# Tuning a minibinder against an anti-sigma factor antagonist

The target is an anti-sigma factor antagonist from the bacterium Actinopolyspora, or possibly one domain of it. The binding site spans helices and loops, mixing hydrophobic side chains with charged ones.

Target sequence: MIAYRTNTRTVVEPPRPNTPTRGVGRPRTDADPHRLNPLLRMAIQRPGPGIAVIDMDGEIDLSTAPRITELIRQRLTAAVLHTLIIDLSRVSFVSSVGVELLLRAQHRAQRRGIELHVVPGARCVRRLLEITGVDQGLNCHDSLEAALARAHR

The starting minibinder, 88 residues long: SPLINELLNAKEPQMVEVKVADDSVTIEANGQTVTITPEQFRELYRQLRRRFGLFFYVIPNENPEEDEPEFIIILPIFPAPPFPEDDD

Modelled complex:
Amino acid sequence: MIAYRTNTRTVVEPPRPNTPTRGVGRPRTDADPHRLNPLLRMAIQRPGPGIAVIDMDGEIDLSTAPRITELIRQRLTAAVLHTLIIDLSRVSFVSSVGVELLLRAQHRAQRRGIELHVVPGARCVRRLLEITGVDQGLNCHDSLEAALARAHR
Amino acid sequence: SPLINELLNAKEPQMVEVKVADDSVTIEANGQTVTITPEQFRELYRQLRRRFGLFFYVIPNENPEEDEPEFIIILPIFPAPPFPEDDD
């Protein structure tokens, strides 16, 4: 298990530029000793016309943020969409990179006339958004059900 | 607070530890400690972000005891180069 060996027990290795491994299961396996971060899983759900939900499970940090950013960009630009929901219910950790990508997603959605909703999930994620003031620029909900209720009006 | 002013005017890299509890935020840096409200921290964070490129990570505390924070933010501050450009 890699997560507890990065900064405490693992010899400080030079950053390996070869791959931030993707969370799609492939490089987290035994054959990739460079995976120092937990796997991030993402799924897209379409619960209704013009509504997309990005469901995330894992951690949002520097290594996982590029794939998240690209997925959000693709949803916002590729199809007719009126509502995008980012469901962080299974996300236990968000760094500053995660905060910044949420703000950027909100800006991009607003420019396209798409409503963006966020479900922060864990209390520490919700509290982080509050004490940074980021929640004031987002539409946060206590649950996916609450966000969907707003989307289906 | 002298610590808050020092952070806002930092000329050298600093490592700040931010302990977040329900009604208070404790900032530790340079061997000094100050406790402020979450509202005051929100404003401090906004000013730090505008002045510096901020990167941070969070250490959650799933079962905080009475005197323990809910989570800790590790916040390194890297002062901008000496030219005064837009900090944001």
């Amino acid at each position: 298990m890699i997560a507890y060996r990065t900064n405490t027990r693992t010899v400080v290795e030079p950053p390996r530029p070869n791959t931030p491994t993707r969370g799609v299961g492939r490089p987290r396996t035994d054959a990739d000793p460079h995976r120092l971060n937990p796997l991030l899983r993402m799924a897209i759900q379409r619960p209704g016309p013009g509504i997309a939900v990005i469901d995330m499970d894992g951690e949002i940090d520097l290594s996982t943020a590029p794939r998240i950013t690209e997925l959000i960009r693709q949803r916002l630009t590729a199809a007719v969409l009126h509502t995008l929901i980012i469901d962080l219910s299974r996300v236990s950790f968000v760094s500053s990179v995660g905060v910044e990508l949420l703000l950027r997603a909100q800006h991009r959605a607003q420019r396209r006339g798409i409503e963006l909703h966020v479900v922060p999930g864990a209390r520490c994620v919700r509290r982080l958004l509050e004490i940074t003031g980021v929640d004031q620029g987002l539409n946060c909900h206590d649950s996916l059900e609450a966000a969907l209720a707003r989307a289906h009006r | 607070s002298p610590l808050i002013n020092e952070l806002l005017n930092a000329k050298e890299p600093q490592m700040v530890e931010v302990k977040v509890a329900d009604d208070s935020v404790t900032i530790e840096a340079n061997g000094q400690t100050v406790t402020i409200t979450p509202e005051q921290f929100r404003e401090l964070y906004r000013q730090l972000r505008r002045r510096f490129g901020l990167f941070f990570y969070v250490i959650p505390n799933e079962n905080p005891e009475e005197d323990e924070p809910e989570f800790i933010i590790i916040l390194p501050i890297f002062p901008a180069p000496p030219f005064p450009e837009d900090d944001d």

All structures and binding effects here are computed, not measured, and may be mistaken.

Initially, binder Phe56 lies against target Ser95, Ser96 and Leu128, while binder Glu70 pairs with target Arg123 and Arg127. Each trial mutates the best design so far and is compared with it. Mutations carry forward only where noted.

## Trial 1: p.Asp22Glu, p.Val58Ala and p.Ile59Pro

With these mutations, the modelled interaction gets much weaker, and the binder cannot be placed reliably. Beforehand, binder Asp22 pairs with target Arg123, and Val58 touches target Phe93 and Leu128. Alanine may leave a gap and proline may distort the strand, but their effects cannot be separated.

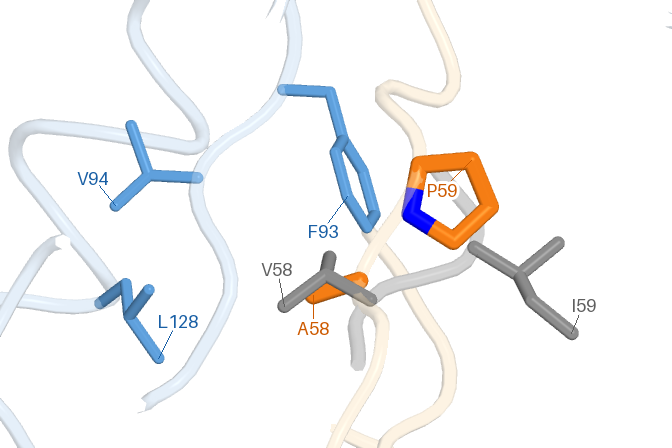
Mutations p.Val58Ala and p.Ile59Pro are overlaid on the earlier pose, with old side chains gray, new ones orange, and target Phe93, Val94 and Leu128 blue. The close-ups each come from a single predicted structure, whose polar contacts are dashed; the text counts only contacts that most of the models share.

## Trial 2: p.Phe55Ser, p.Phe56Leu and p.Val58Leu

Changing these three residues greatly weakens the modelled interaction, again leaving no trustworthy pose. All sit on the binder's fourth strand, where Phe56 normally hydrogen-bonds to the backbone of target Ser96. Removing two aromatic rings may unseat that strand.

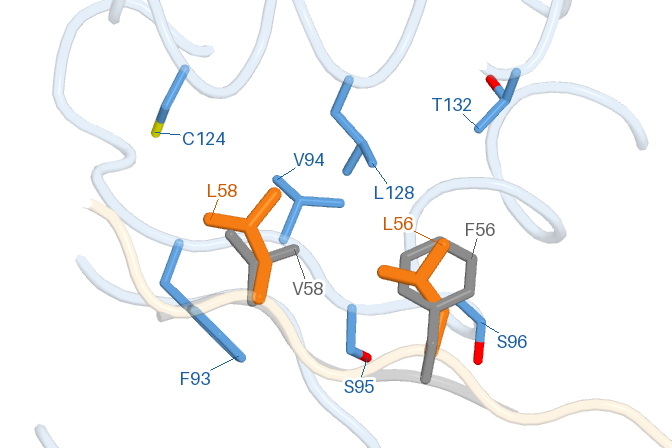
Mutations p.Phe56Leu and p.Val58Leu are overlaid on the earlier pose, near target Phe93, Ser96 and Leu128.

## Trial 3: p.Glu70Ser

Serine at position 70 makes the modelled interaction weaker. Glutamate, on the binder's fifth strand, forms salt bridges with target Arg123 and Arg127, whereas serine offers only a hydrogen bond to Arg123. This positive patch appears to favor a negative partner.

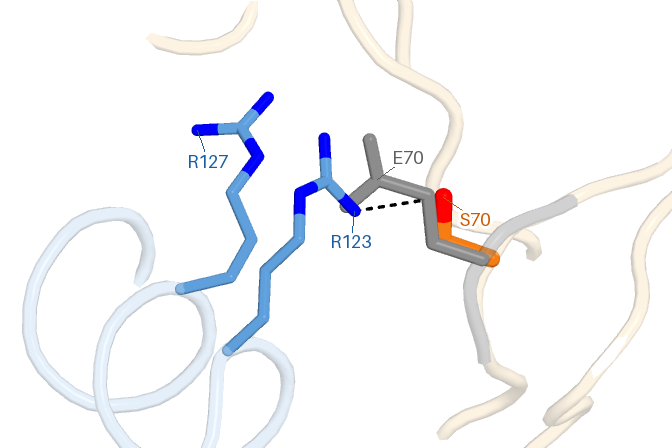
Mutation p.Glu70Ser is shown with target Arg123 and Arg127.

## Trial 4: p.Ala21Tyr, p.Phe71Leu and p.Leu75Met

The modelled interaction gets stronger, and all three mutations carry forward. Binder Tyr21 keeps alanine's backbone hydrogen bond to target Arg127, and position 75 still has no lasting contact. The smaller Leu71 retains target Cys124 and Arg127 but loses Leu128 and Ile131. Binder Val20 gains contact with target Arg127, while binder Asp22 loses its salt bridge. These mixed changes do not clearly explain the gain.

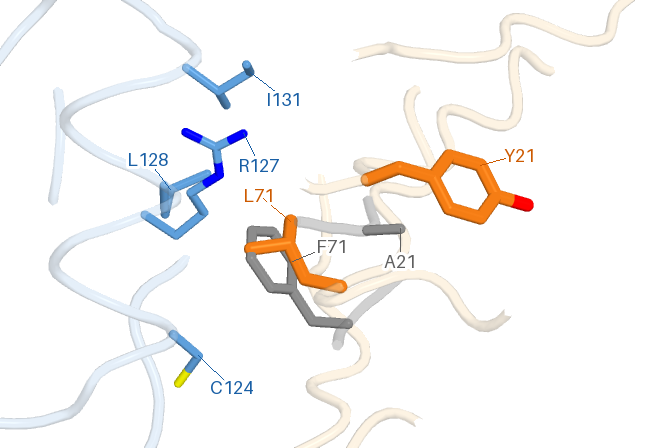
Mutations p.Phe71Leu and p.Ala21Tyr appear with target Cys124, Arg127, Leu128 and Ile131.

## Trial 5: p.Gln40Glu, p.Glu66Pro and p.Pro76Arg

Together these strengthen the modelled interaction and join the best design so far. They sit in a helix, a loop and a strand, respectively, and none consistently touches the target before or after. The binder shifts, so the benefit may be indirect.

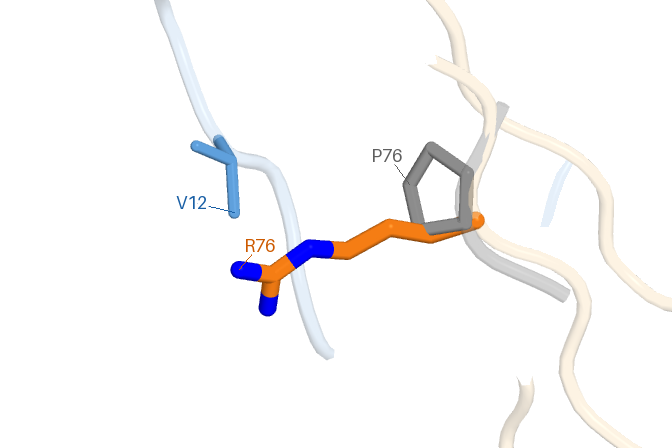
Mutation p.Pro76Arg appears with target Val12, the old binder overlaid on the new pose.

## Trial 6: p.Phe41Tyr

Tyrosine at position 41 leaves the modelled interaction about the same. Either ring on the binder's second helix rests against target Ile131, and the added hydroxyl brings no evident benefit.

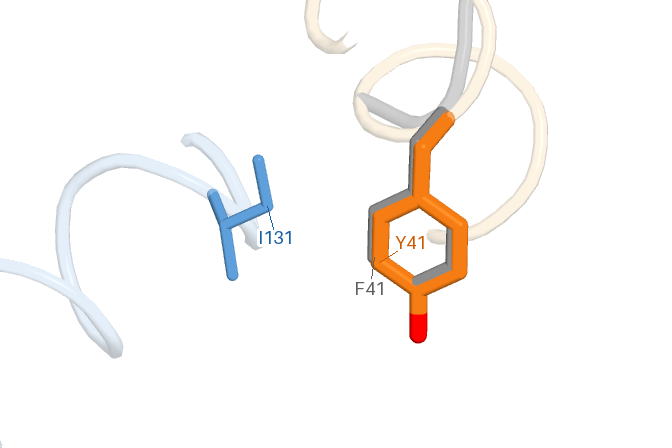
Mutation p.Phe41Tyr is shown beside target Ile131.

## Trial 7: p.Arg42Asn, p.Leu54Asn and p.Tyr57Val

This combination gives a weaker modelled interaction. Binder Arg42 reaches from the second helix to target Thr132 and Gly133, which the shorter asparagine only grazes. Position 54 stays peripheral, and Val57 sits more closely against target Phe93. Losing arginine's reach is a plausible cause, though it is not tested alone.

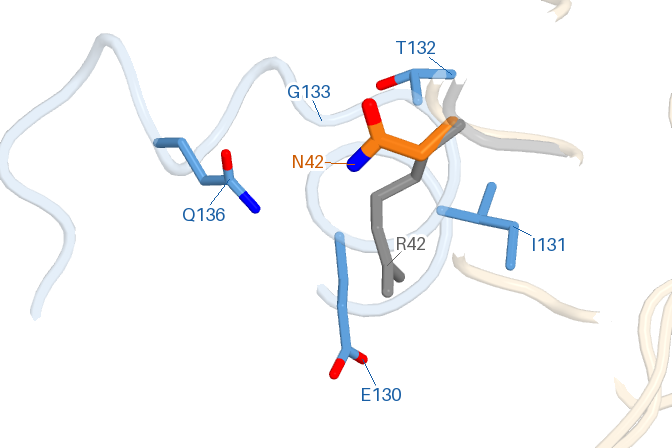
Mutation p.Arg42Asn appears with target Glu130, Ile131, Thr132, Gly133 and Gln136.

## Trial 8: p.Asp88Asn

With asparagine at the binder's last position, the modelled interaction hardly changes. The neutral side chain loses aspartate's salt bridge to target Arg108, suggesting that this tail contact contributes little.

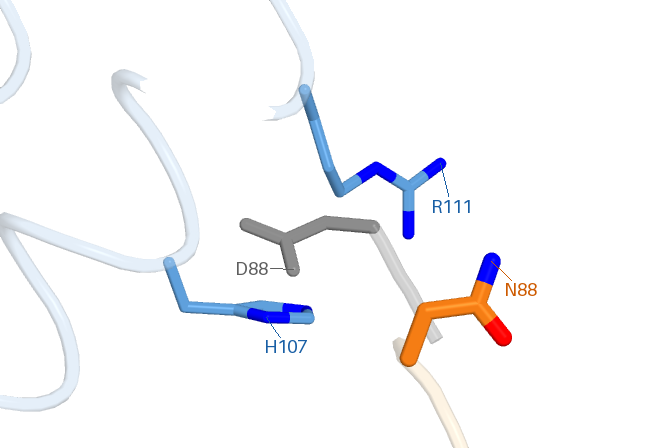
Mutation p.Asp88Asn appears with target His107 and Arg111, the old binder overlaid on the new pose.

## Trial 9: p.Phe55Arg, p.Phe56Leu and p.Glu70Ser

The modelled interaction becomes far weaker. Binder Phe56 nestles among target Ser95, Ser96, Val99 and Leu128, but leucine only brushes this patch and loses the backbone hydrogen bonds. Ser70 gives up both salt bridges. A new one between binder Arg55 and target Asp30 apparently cannot compensate.

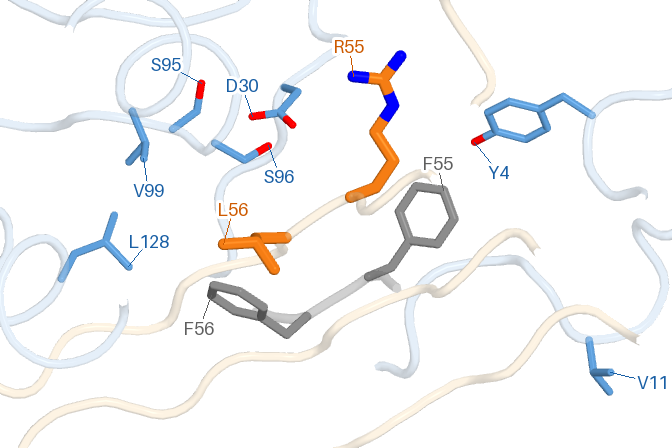
Mutations p.Phe56Leu and p.Phe55Arg are shown with target Asp30, Ser96, Val99 and Leu128.

## Trial 10: p.Phe55Arg, p.Ile59Met and p.Ile72Thr

These strand mutations leave the modelled interaction essentially unchanged. Arg55 skims target Ser96 as phenylalanine does, and positions 59 and 72 still make no stable contact. This tolerance points toward the other two mutations as the trouble in trial 9.

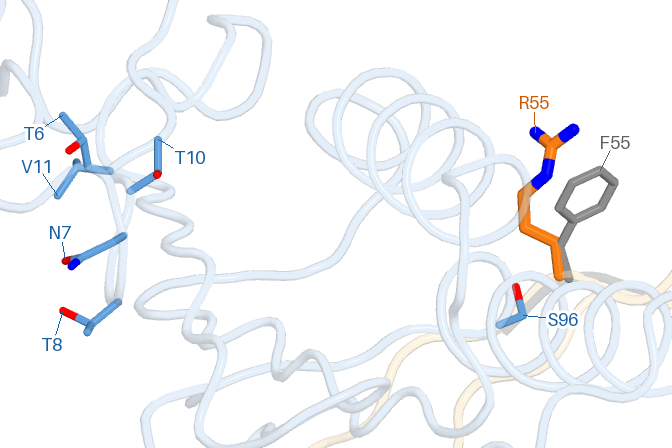
Mutation p.Phe55Arg appears with target Thr8, Val11 and Ser96.

## Trial 11: p.Tyr57Arg, p.Glu70Asp and p.Ala80Ile

The modelled interaction holds roughly level. Binder position 57 remains marginal, and loop position 80 stays unengaged. Asp70 preserves the salt bridges to target Arg123 and Arg127, suggesting that charge matters more than length here.

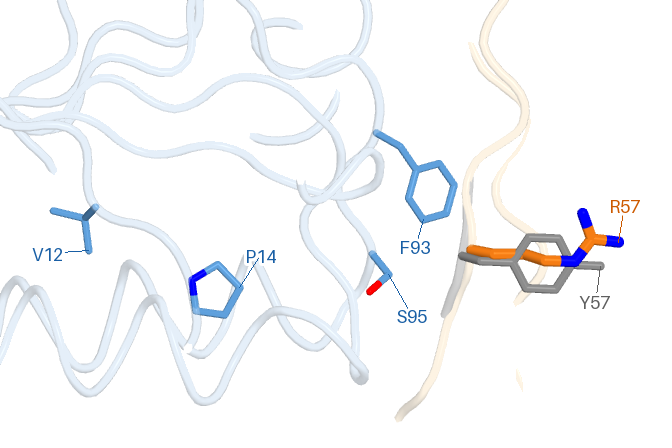
Mutation p.Tyr57Arg is shown with target Val12, Pro14, Phe93 and Ser95.

## Trial 12: p.Tyr45Leu

Leucine at position 45 weakens the modelled interaction. Both side chains reach target Thr132 from the binder's second helix, so the contacts offer no clear explanation. The broader ring may cover that surface better.

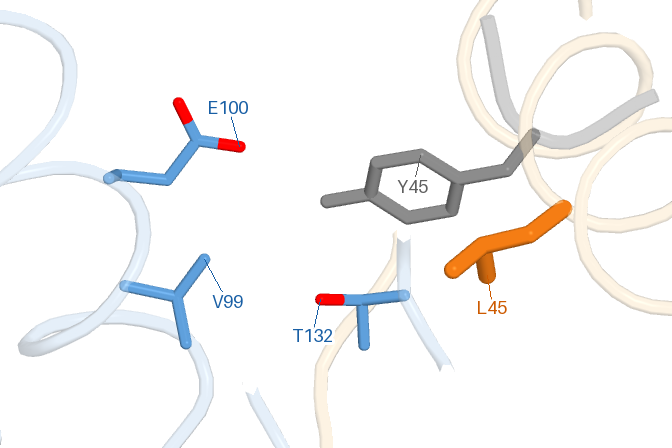
Mutation p.Tyr45Leu appears with target Val99, Glu100 and Thr132.

## Trial 13: p.Leu54Gly, p.Tyr57Phe and p.Val58Phe

A much weaker modelled interaction follows these mutations. Binder positions 54 and 57 lose their faint contacts, and position 58 trades target Leu128 for Cys124. The ring may be too bulky for valine's place, and glycine may loosen the strand.

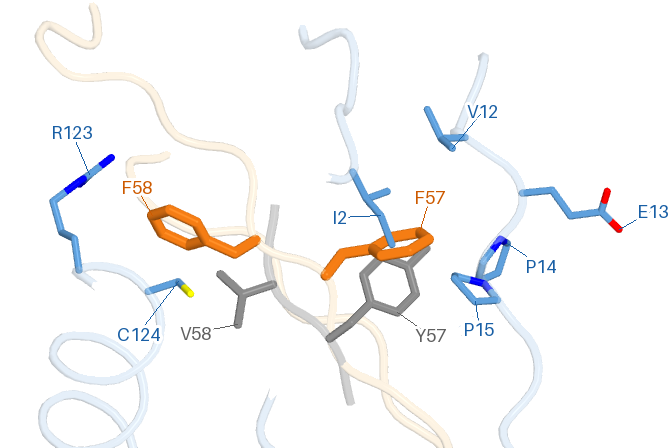
Mutations p.Val58Phe and p.Tyr57Phe appear with target Arg123 and Cys124, the old binder overlaid on the new pose.

## Trial 14: p.Arg50Ala, p.Phe56Ser and p.Asp86Thr

Here the modelled interaction weakens sharply. Binder positions 50 and 86 have little or no target contact either way. Ser56 still hydrogen-bonds to target Ser96 but loses all of the ring's packing, suggesting that polar bonds alone are insufficient.

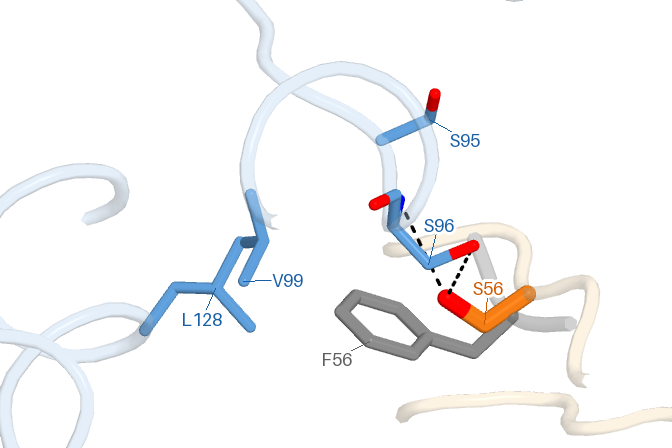
Mutation p.Phe56Ser is shown with target Ser95, Ser96, Val99 and Leu128.

## Trial 15: p.Phe55Met

Methionine at position 55 makes no real difference to the modelled interaction. Like phenylalanine, it grazes target Ser96, and it also brushes Val97, consistent with a tolerant position at the interface's edge.

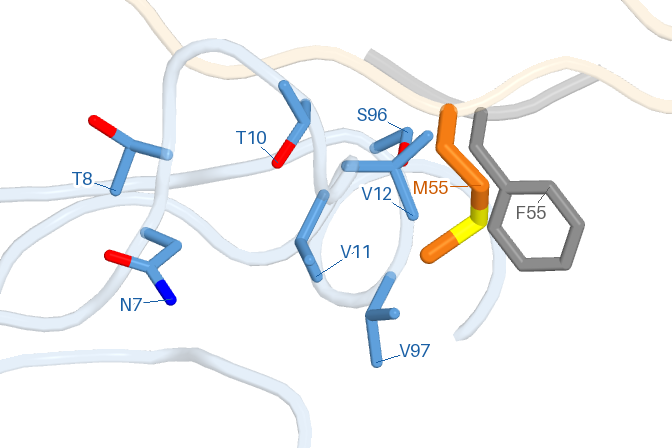
Mutation p.Phe55Met appears with target Val11, Ser96 and Val97.

## Trial 16: p.Phe56Ile, p.Phe78His and p.Asp88Glu

This set makes the modelled interaction much weaker. Binder Ile56 still touches target Ser96 and Leu128, but loses Ser95, Val99 and the backbone-to-backbone bond. Position 78 remains unengaged, and Glu88 drops a salt bridge that seems dispensable in trial 8. The likeliest problem is that branched isoleucine cannot replace a flat ring.

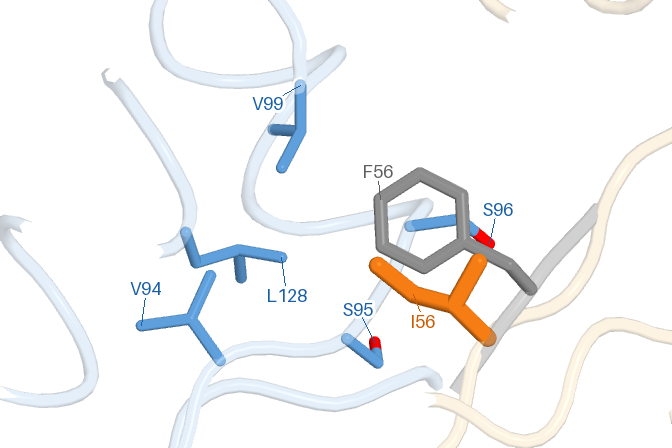
Mutation p.Phe56Ile is shown with target Ser95, Ser96, Val99 and Leu128.

## Trial 17: p.Phe52Gly

Glycine at position 52 strengthens the modelled interaction and is kept. Neither residue in this binder loop holds a target contact, but the pose moves. Binder Glu62 gains a backbone hydrogen bond to target Arg123, binder Pro64 settles against that arginine, and binder Leu71 reaches target Leu128. A more flexible loop may permit this fit.

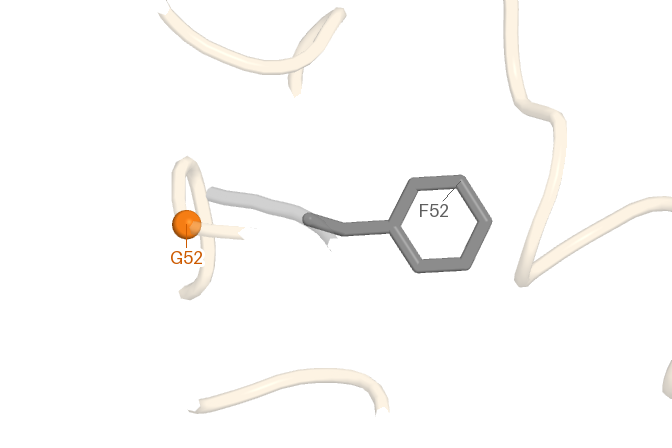
Mutation p.Phe52Gly is shown with no target residue close enough to draw.

## Trial 18: p.Val58Phe, p.Pro60Arg and p.Glu62Asp

The modelled interaction gets weaker. Binder Phe58 spreads beyond target Leu128 to neighbors including Phe93 and Val94, and Arg60 adds a hydrogen bond to the backbone of target Val91. However, Asp62 loses the hydrogen bonds to target Arg123 and Cys124, and binder Pro64 leaves that arginine. Extra bulk on the strand may displace the adjoining loop.

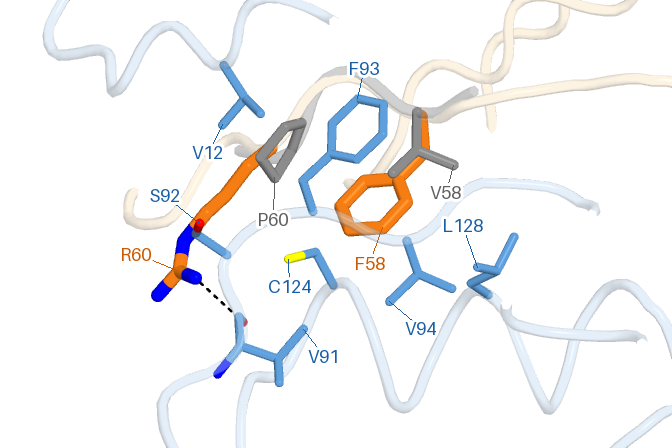
Mutations p.Val58Phe and p.Pro60Arg appear with target Val91, Phe93, Cys124 and Leu128, the old binder overlaid on the new pose.

## The final design

The best design comes from trial 17 and carries p.Ala21Tyr, p.Gln40Glu, p.Phe52Gly, p.Glu66Pro, p.Phe71Leu, p.Leu75Met and p.Pro76Arg. Its modelled interaction is far stronger than the starting design's, and its interface is confidently predicted.

Final sequence: SPLINELLNAKEPQMVEVKVYDDSVTIEANGQTVTITPEEFRELYRQLRRRGGLFFYVIPNENPEPDEPELIIIMRIFPAPPFPEDDD

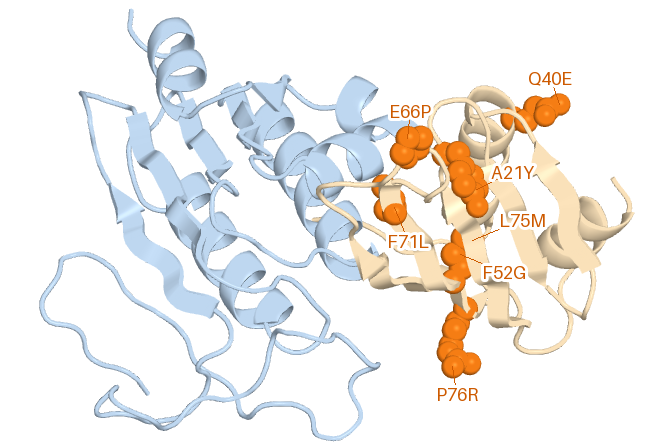
The final complex shows the target in pale blue and the binder in pale orange, with mutated side chains as orange spheres.

## What this target wants

The predictions favor phenylalanine at binder position 56, covering target Ser95, Val99 and Leu128 while its backbone bonds to Ser96. They also favor a compact valine at 58 against target Leu128, and an acidic residue at 70 facing target Arg123 and Arg127. On the binder's second helix, the preferred arrangement has an aromatic ring at 41 against target Ile131, Arg42 and Tyr45 against target Thr132, and Arg49, never varied, paired with target Glu100. Glycine at 52 seems to help indirectly, while position 55 accepts varied side chains.

The models argue against removing the charge at 70 or the ring at 45. Every replacement at 56 or 58, and the shortening of Arg42, also accompanies weaker predicted binding, although always alongside other mutations.